# Redesigning a minibinder against a RelE family toxin

The target is the RelE family toxin component of a *Treponema primitia* toxin-antitoxin system.

Target sequence: MFVYAKKFDREWNALGLTAEDLRKLEDALLEHPTLGRMMEGTGGLRKVRWNLEGGGKSGGVRVLYIDMPTAQIICMIDLFPKNEKDNLTKDEKNKIKKVVKLIVEELGNEQTI

Starting binder sequence: MTLDQRVRPGRRYFRIQFRKIMRTYRRDVRRAGGGAGLRQANFNYLVALARLFKAVIDAVLPDL

Computed backbone of the complex, before any changes:
């Protein structure tokens, strides 16, 4: 199951990427959920470099996602062109860390009644 | 007007919604005769959980 953050959808559309591009990305992440490197200070956010099929040189994007295998959910958080800095601020990274920790803890706590 | 509609979702919001999702899931599983009914219960659970994740993530990561 994939979850698409509002920010991910906005950036995907702004870059003019297609549904076929998204399906290829989804297939890659389903096959290799740990493909991206874990980002420090986020509690589980991964960053993967994704090259567009048939794209020109330097046409890749960086995709930010969270793999939550115990929930069987991958969360697509954000993306940006390869040449940009990390677009997340320190404050945003801290907020992601808090929400990831919250979700993992609440899921673990509610498995038994 | 409820404060939950104006306040970013947090731990309390997630907990309340997740408990509702778990109650629905347990009920659906009990009513399922196995097979297709159980698969439907599992799918409905995943859809509901994904929507809850999206709500919390979108509240934490506002548009820049």
């Amino acid at each position: 199951m994939f979850v698409y953050a509002k920010k991910f959808d906005r950036e995907w559309n702004a870059l003019g990427l297609t549904a076929e591009d998204l399906r290829k990305l989804e297939d890659a992440l389903l096959e290799h959920p740990t493909l991206g490197r874990m980002m420090e200070g986020t509690g589980g956010l991964r960053k993967v470099r994704w090259n567009l099929e048939g794209g020109g040189k330097s046409g890749g994007v960086r995709v930010l996602y969270i793999d939550m295998p115990t929930a069987q959910i991958i969360c697509m958080i954000d993306l940006f062109p390869k040449n940009e800095k990390d677009n997340l601020t320190k404050d945003e990274k801290n907020k992601i860390k808090k929400v990831v920790k919250l979700i993992v803890e609440e899921l673990g706590n509610e498995q038994t009644i | 007007m409820t404060l939950d509609q104006r306040v970013r979702p947090g731990r309390r919001y997630f907990r309340i919604q997740f408990r509702k999702i778990m109650r629905t899931y347990r009920r659906d599983v009990r009513r399922a005769g196995g097979g297709a009914g159980l698969r439907q219960a599992n799918f409905n659970y995943l859809v509901a959980l994904a929507r809850l994740f999206k709500a919390v993530i979108d509240a934490v990561l506002p548009d820049l």

All structures here are predicted, and every binding outcome is computed from their interfaces rather than measured.

## Step 1: R26M/K54V

Compared with the parent sequence, here the starting binder, R26M/K54V shows a large loss of predicted affinity. The variant cannot be placed reliably on the target. Binder R26 only grazes target E110, whereas K54 rests on target V3 and hydrogen-bonds to the Y4 backbone, making the lysine the likelier loss.

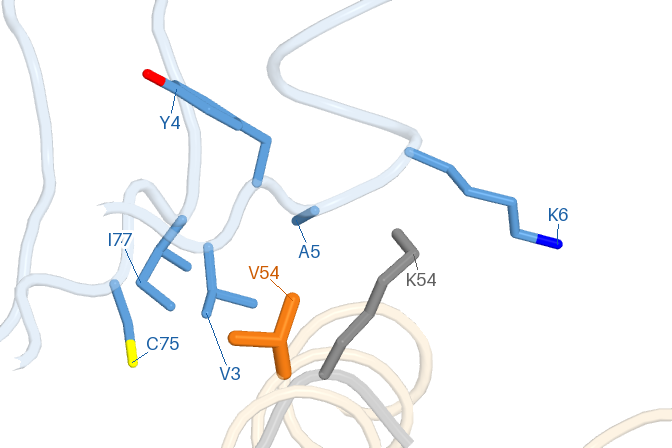
K54V (old side chain gray, new orange) beside target V3, Y4 and K6 (blue). Dashes in these pictures mark polar contacts in a single prediction; the text follows the consensus of the predictions, so the two can differ.

## Step 2: F14V/V60F

According to the prediction, F14V/V60F makes the binder worse at holding the target. The shorter V14 no longer reaches target I103, while F60 trades target K95 for L102. A ring added at 60 apparently cannot replace the one removed at 14.

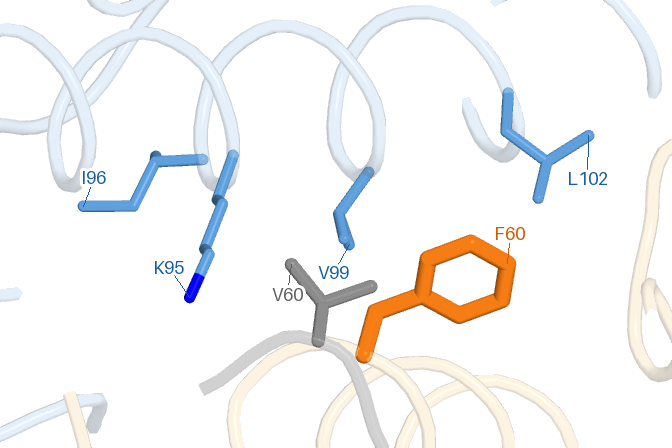
V60F beside target K95, V99 and L102.

## Step 3: V56A/V60F

V56A/V60F is predicted to make a looser binder than the parent sequence. A56 barely reaches target V99, and F60 keeps V99 but loses K95. Both steps containing F60 fare worse, though neither tests it alone.

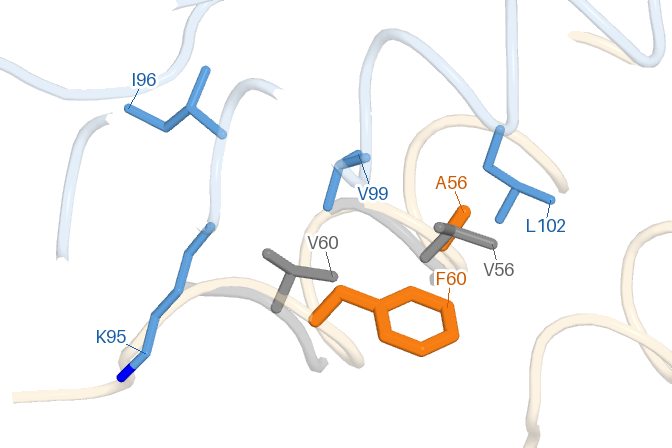
V56A and V60F near target K95, I96 and V99.

## Step 4: F14A/D63N

Following F14A/D63N, the binder is expected to bind much less tightly. Alanine gives up the ring's packing against target L102, I103 and E106. Neutral N63 replaces salt bridges to target K6 and R10 with a backbone hydrogen bond to R10. Either loss could matter.

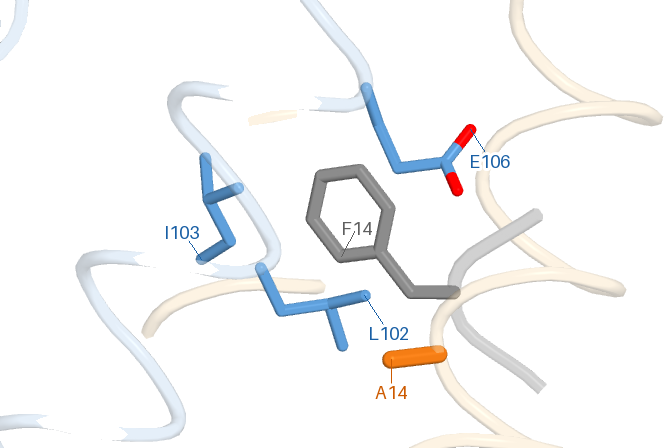
F14A facing target L102, I103 and E106.

## Step 5: G10A/R11G

G10A/R11G is worth a look because it leaves predicted binding about the same. Binder R11's salt bridges to target E105 and E106 disappear, but binder L3 and D4 gain contacts with target K98, perhaps compensating. The parent sequence is kept.

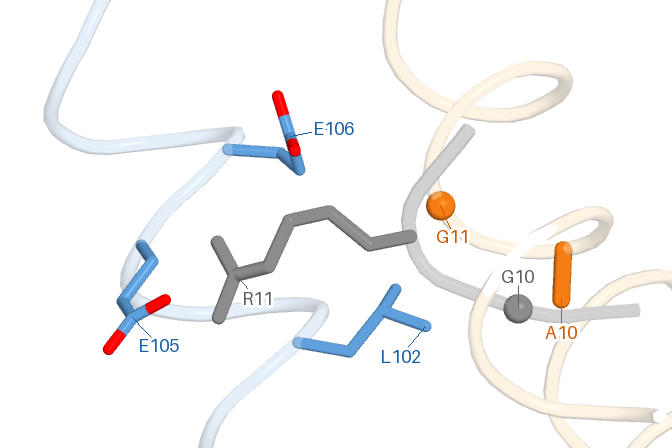
G10A and R11G near target L102, E105 and E106.

## Step 6: R15H/F18I

Relative to the parent sequence, the binder carrying R15H/F18I loses predicted affinity. I18 preserves contact with target L107 and E110, but the mostly neutral H15 offers target E106 a hydrogen bond in place of a salt bridge. The lost charge pairing may be responsible.

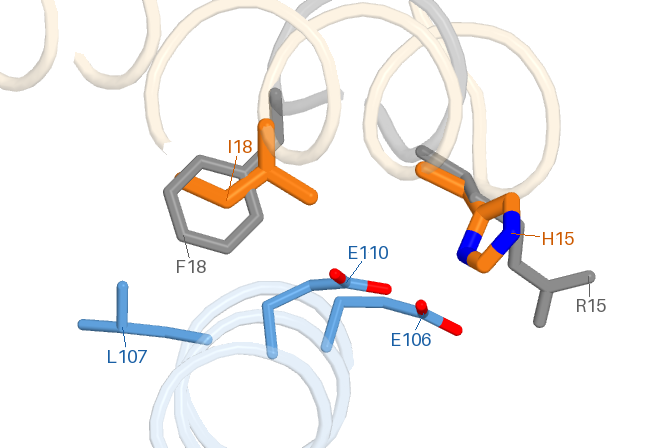
R15H and F18I beside target E106, L107 and E110.

## Step 7: R15Q/L49P/A50G

In the prediction, R15Q/L49P/A50G leaves the binder far worse at holding the target. Q15 loses the salt bridge to target E106, P49 loses target I73, and G50 only brushes target M1. Proline and glycine may also destabilize the binder's second helix.

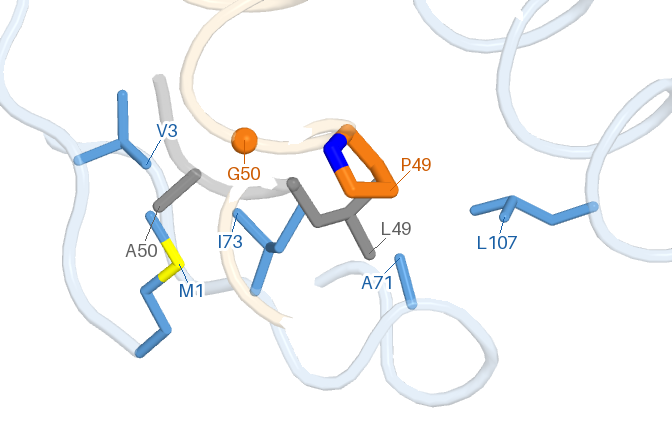
L49P and A50G near target M1, I73 and L107.

## Step 8: F53I/V60G

F53I/V60G likely makes a tighter binder, according to the model, and becomes the parent sequence. I53 keeps target I103 but releases M68, A71 and I73, and G60 makes little contact. Meanwhile, binder F14 gains target L107 and binder L49 gains target A71. Less bulk may let these neighbors settle closer.

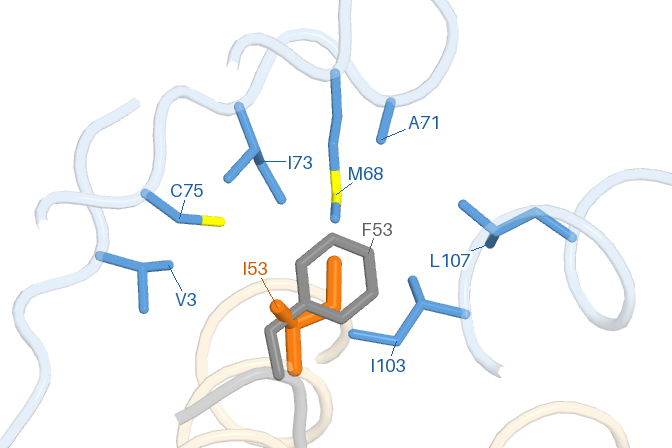
F53I among target M68, A71, I73 and I103.

## Step 9: F14L/I57A

With F14L/I57A, the binder is predicted to bind far less tightly. L14 misses target I103 and L107, and A57 gives up packing on target strand residues C75 and I77. Both replacements are hydrophobic, which suggests that size and shape matter too.

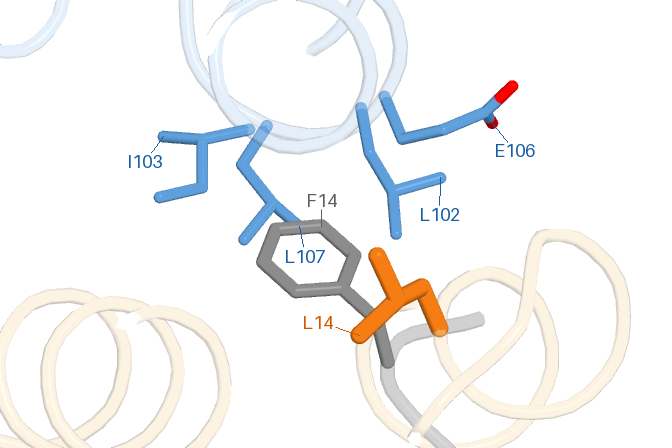
F14L facing target L102, I103, E106 and L107.

## Step 10: A50L/P62Q

A50L/P62Q deserves a look because it impairs modelled binding. Position 50 shifts from target M1 to V3 and I73, and binder L49 loses target A71. Q62 gives up only a glancing contact with target R10. Leucine may be too bulky here.

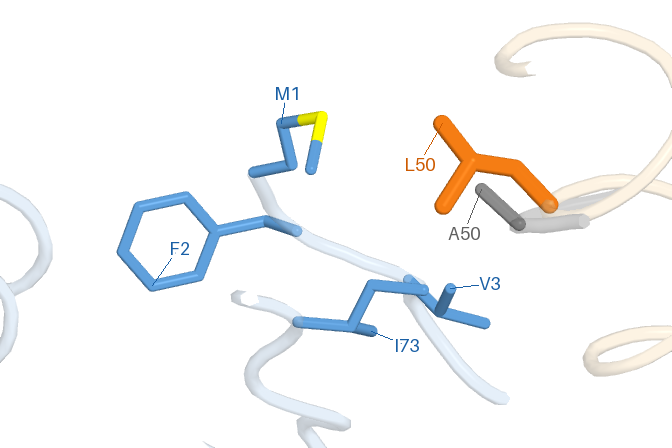
A50L beside target M1, V3 and I73.

## Step 11: L49M/A50V

Against the parent sequence, L49M/A50V shows a loss of computed affinity. M49 loses leucine's close fit against target A71, I73 and L107, although V50 adds target V3 and I73. Again, enlarging position 50 adds contacts without the pair bringing a benefit.

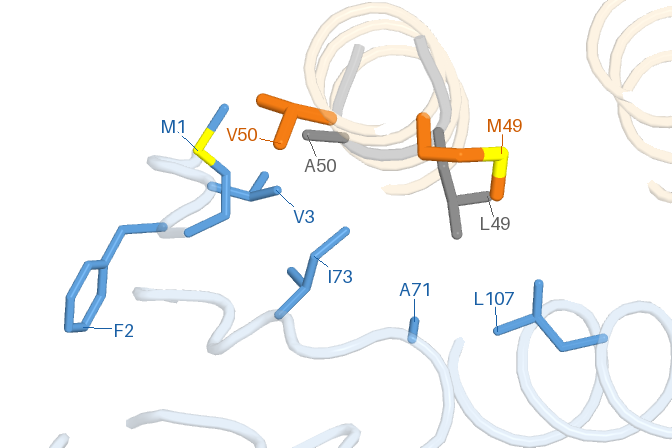
L49M and A50V near target V3, A71, I73 and L107.

## Step 12: M22R/A55V

According to the prediction, M22R/A55V makes the binder better at holding the target, and both substitutions carry forward. R22 only skims target Q111, and V55 has no lasting contact. The effect may be indirect, since binder I53 gains target V3 and I73 while binder I57 gains target I103.

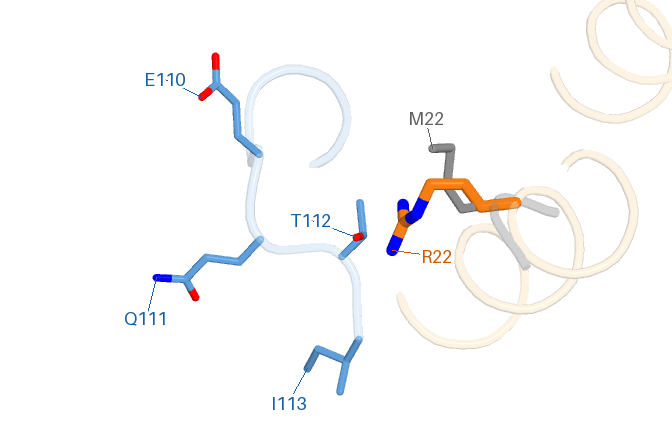
M22R near target E110, Q111 and T112.

## Step 13: R22M/G60V

R22M/G60V is expected to give a looser binder than the parent sequence. Both reversions add packing: M22 against target E110, and V60 against target K95, I96 and V99. However, binder F14 loses target L107 and binder I57 loses target I103, which may outweigh those additions.

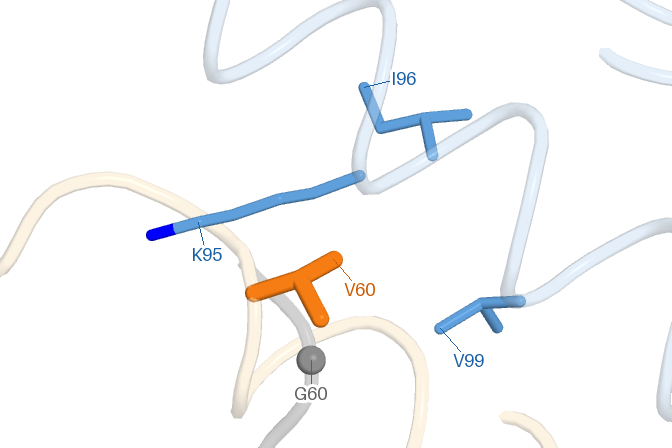
G60V beside target K95, I96 and V99.

## Step 14: R22Y/D58E

After R22Y/D58E, the binder is predicted to hold the target much less tightly. Y22 meets target I113, and E58 retains the hydrogen bond to the target's K6 backbone. Neither explains the drop, but binder I53 and I57 lose target V3, I73 and I77 between them, suggesting a disturbed fit.

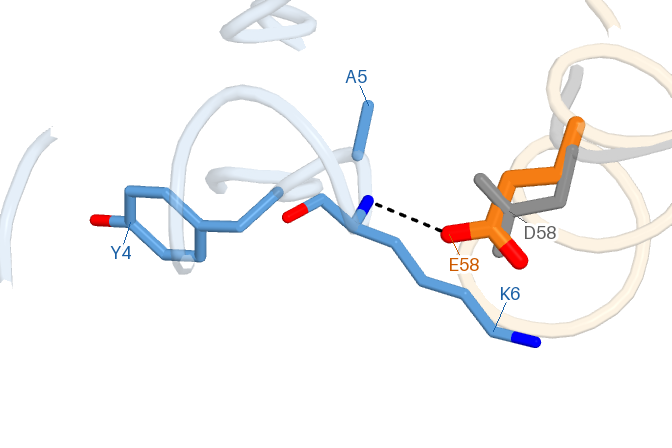
D58E beside target Y4, A5 and K6.

## Step 15: V56I/I57Q

V56I/I57Q merits attention because it severely impairs predicted binding. No dependable arrangement of the complex emerges. In the parent sequence, I57 lies against target C75, I77 and I103, a nonpolar patch where glutamine's amide would probably be costly to bury. V56I may contribute as well.

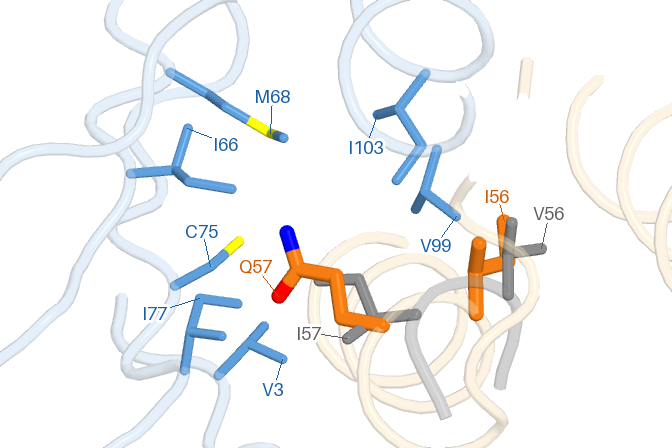
V56I and I57Q, overlaid on the parent's pose, near target C75, I77 and I103.

## Step 16: P9V/R51A/G60V

Compared with the parent sequence, P9V/R51A/G60V shows a gain in predicted affinity, and all three substitutions are kept. V60 rests on target V99, while V9 and A51 make no sustained contact. Binder L3 now meets target K95 and K98, and binder D4 forms a salt bridge with that K98.

Removing proline may steady the first helix, although the same L3 and D4 contacts bring no net gain in step 5. G60V also accompanies a loss in step 13, so it cannot simply take the credit.

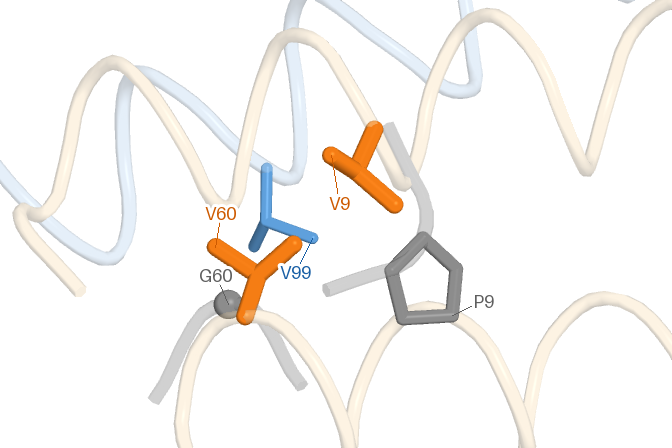
G60V and P9V with target V99.

## Step 17: F18Y/I53V/V60N

As modelled, F18Y/I53V/V60N makes the binder worse at holding the target. Y18 trades target E106 for E110, the shorter V53 loses target I73, and polar N60 sits against hydrophobic target V99. Poorer nonpolar packing is a plausible cause.

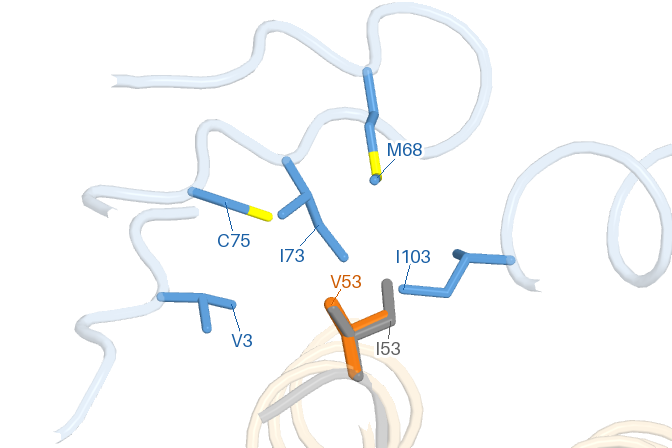
I53V among target V3, I73 and I103.

## Step 18: L3R/F43L

L3R/F43L is predicted to make a far looser binder. R3 forms a salt bridge with target D91, but loses K98 and brings positive charge close to K95. Since binder F43 scarcely touches the target, repulsion is a reasonable suspect, though F43L could affect the binder's fold.

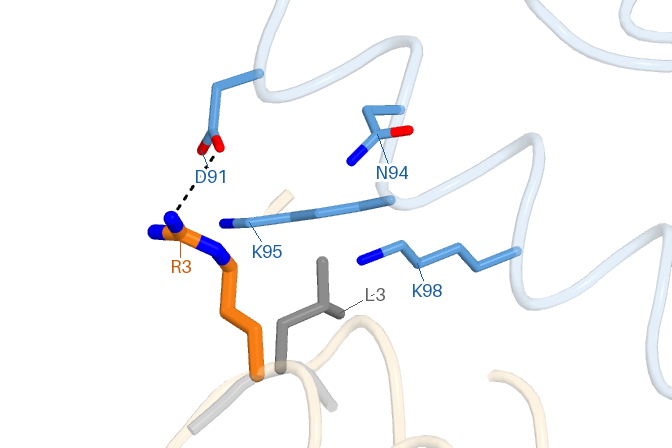
L3R near target D91, K95 and K98.

## Step 19: F18L/R22A/V56P

Following F18L/R22A/V56P, the binder is expected to bind much less tightly. L18 still meets target E106 and L107, but the binder shifts, separating its L3 and V7 from target K98 and its F14 from target L107. Proline may distort the second helix.

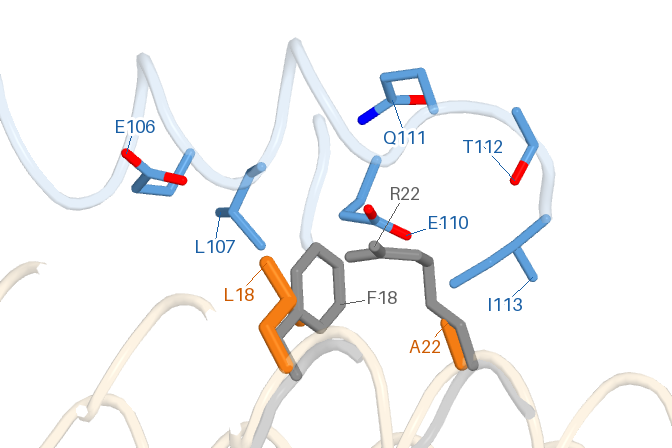
F18L and R22A near target E106, L107 and E110.

## The resulting design

The best design comes from step 16 and carries P9V/M22R/R51A/F53I/A55V, with position 60 back to valine. Its predicted binding is far better than the starting binder's, and its interface is modelled with confidence.

Final binder sequence: MTLDQRVRVGRRYFRIQFRKIRRTYRRDVRRAGGGAGLRQANFNYLVALAALIKVVIDAVLPDL

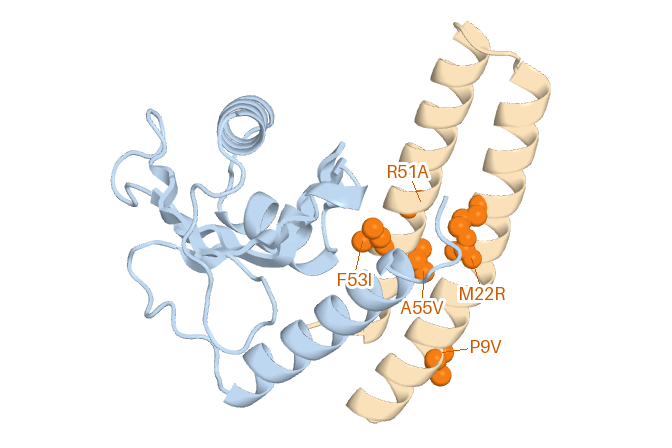
The final complex, with the target pale blue, the binder pale orange and the changed side chains as orange spheres.

## What this target wants from a binder

Because substitutions are always tested together, individual preferences are inferences. The predictions favor a hydrophobic center, with binder F14 and F18 laying aromatic rings along the target helix from L102 to L107. Aliphatic L49, I53 and I57 on the binder cover target strand residues V3, I73, C75 and I77, and a small alanine suits binder position 50.

Around that center, they favor complementary polar groups: binder R15 pairs with target E106, binder D4 with target K98, and binder K54 and D58 with the target backbone at Y4 and K6. Arginine is also favored at binder position 22, despite little direct contact.

The predictions argue against shrinking binder F14 or I57, placing a polar side chain at 57, adding bulk at 50 or a ring at 60, putting proline inside the second helix, and bringing positive charge close to target K95.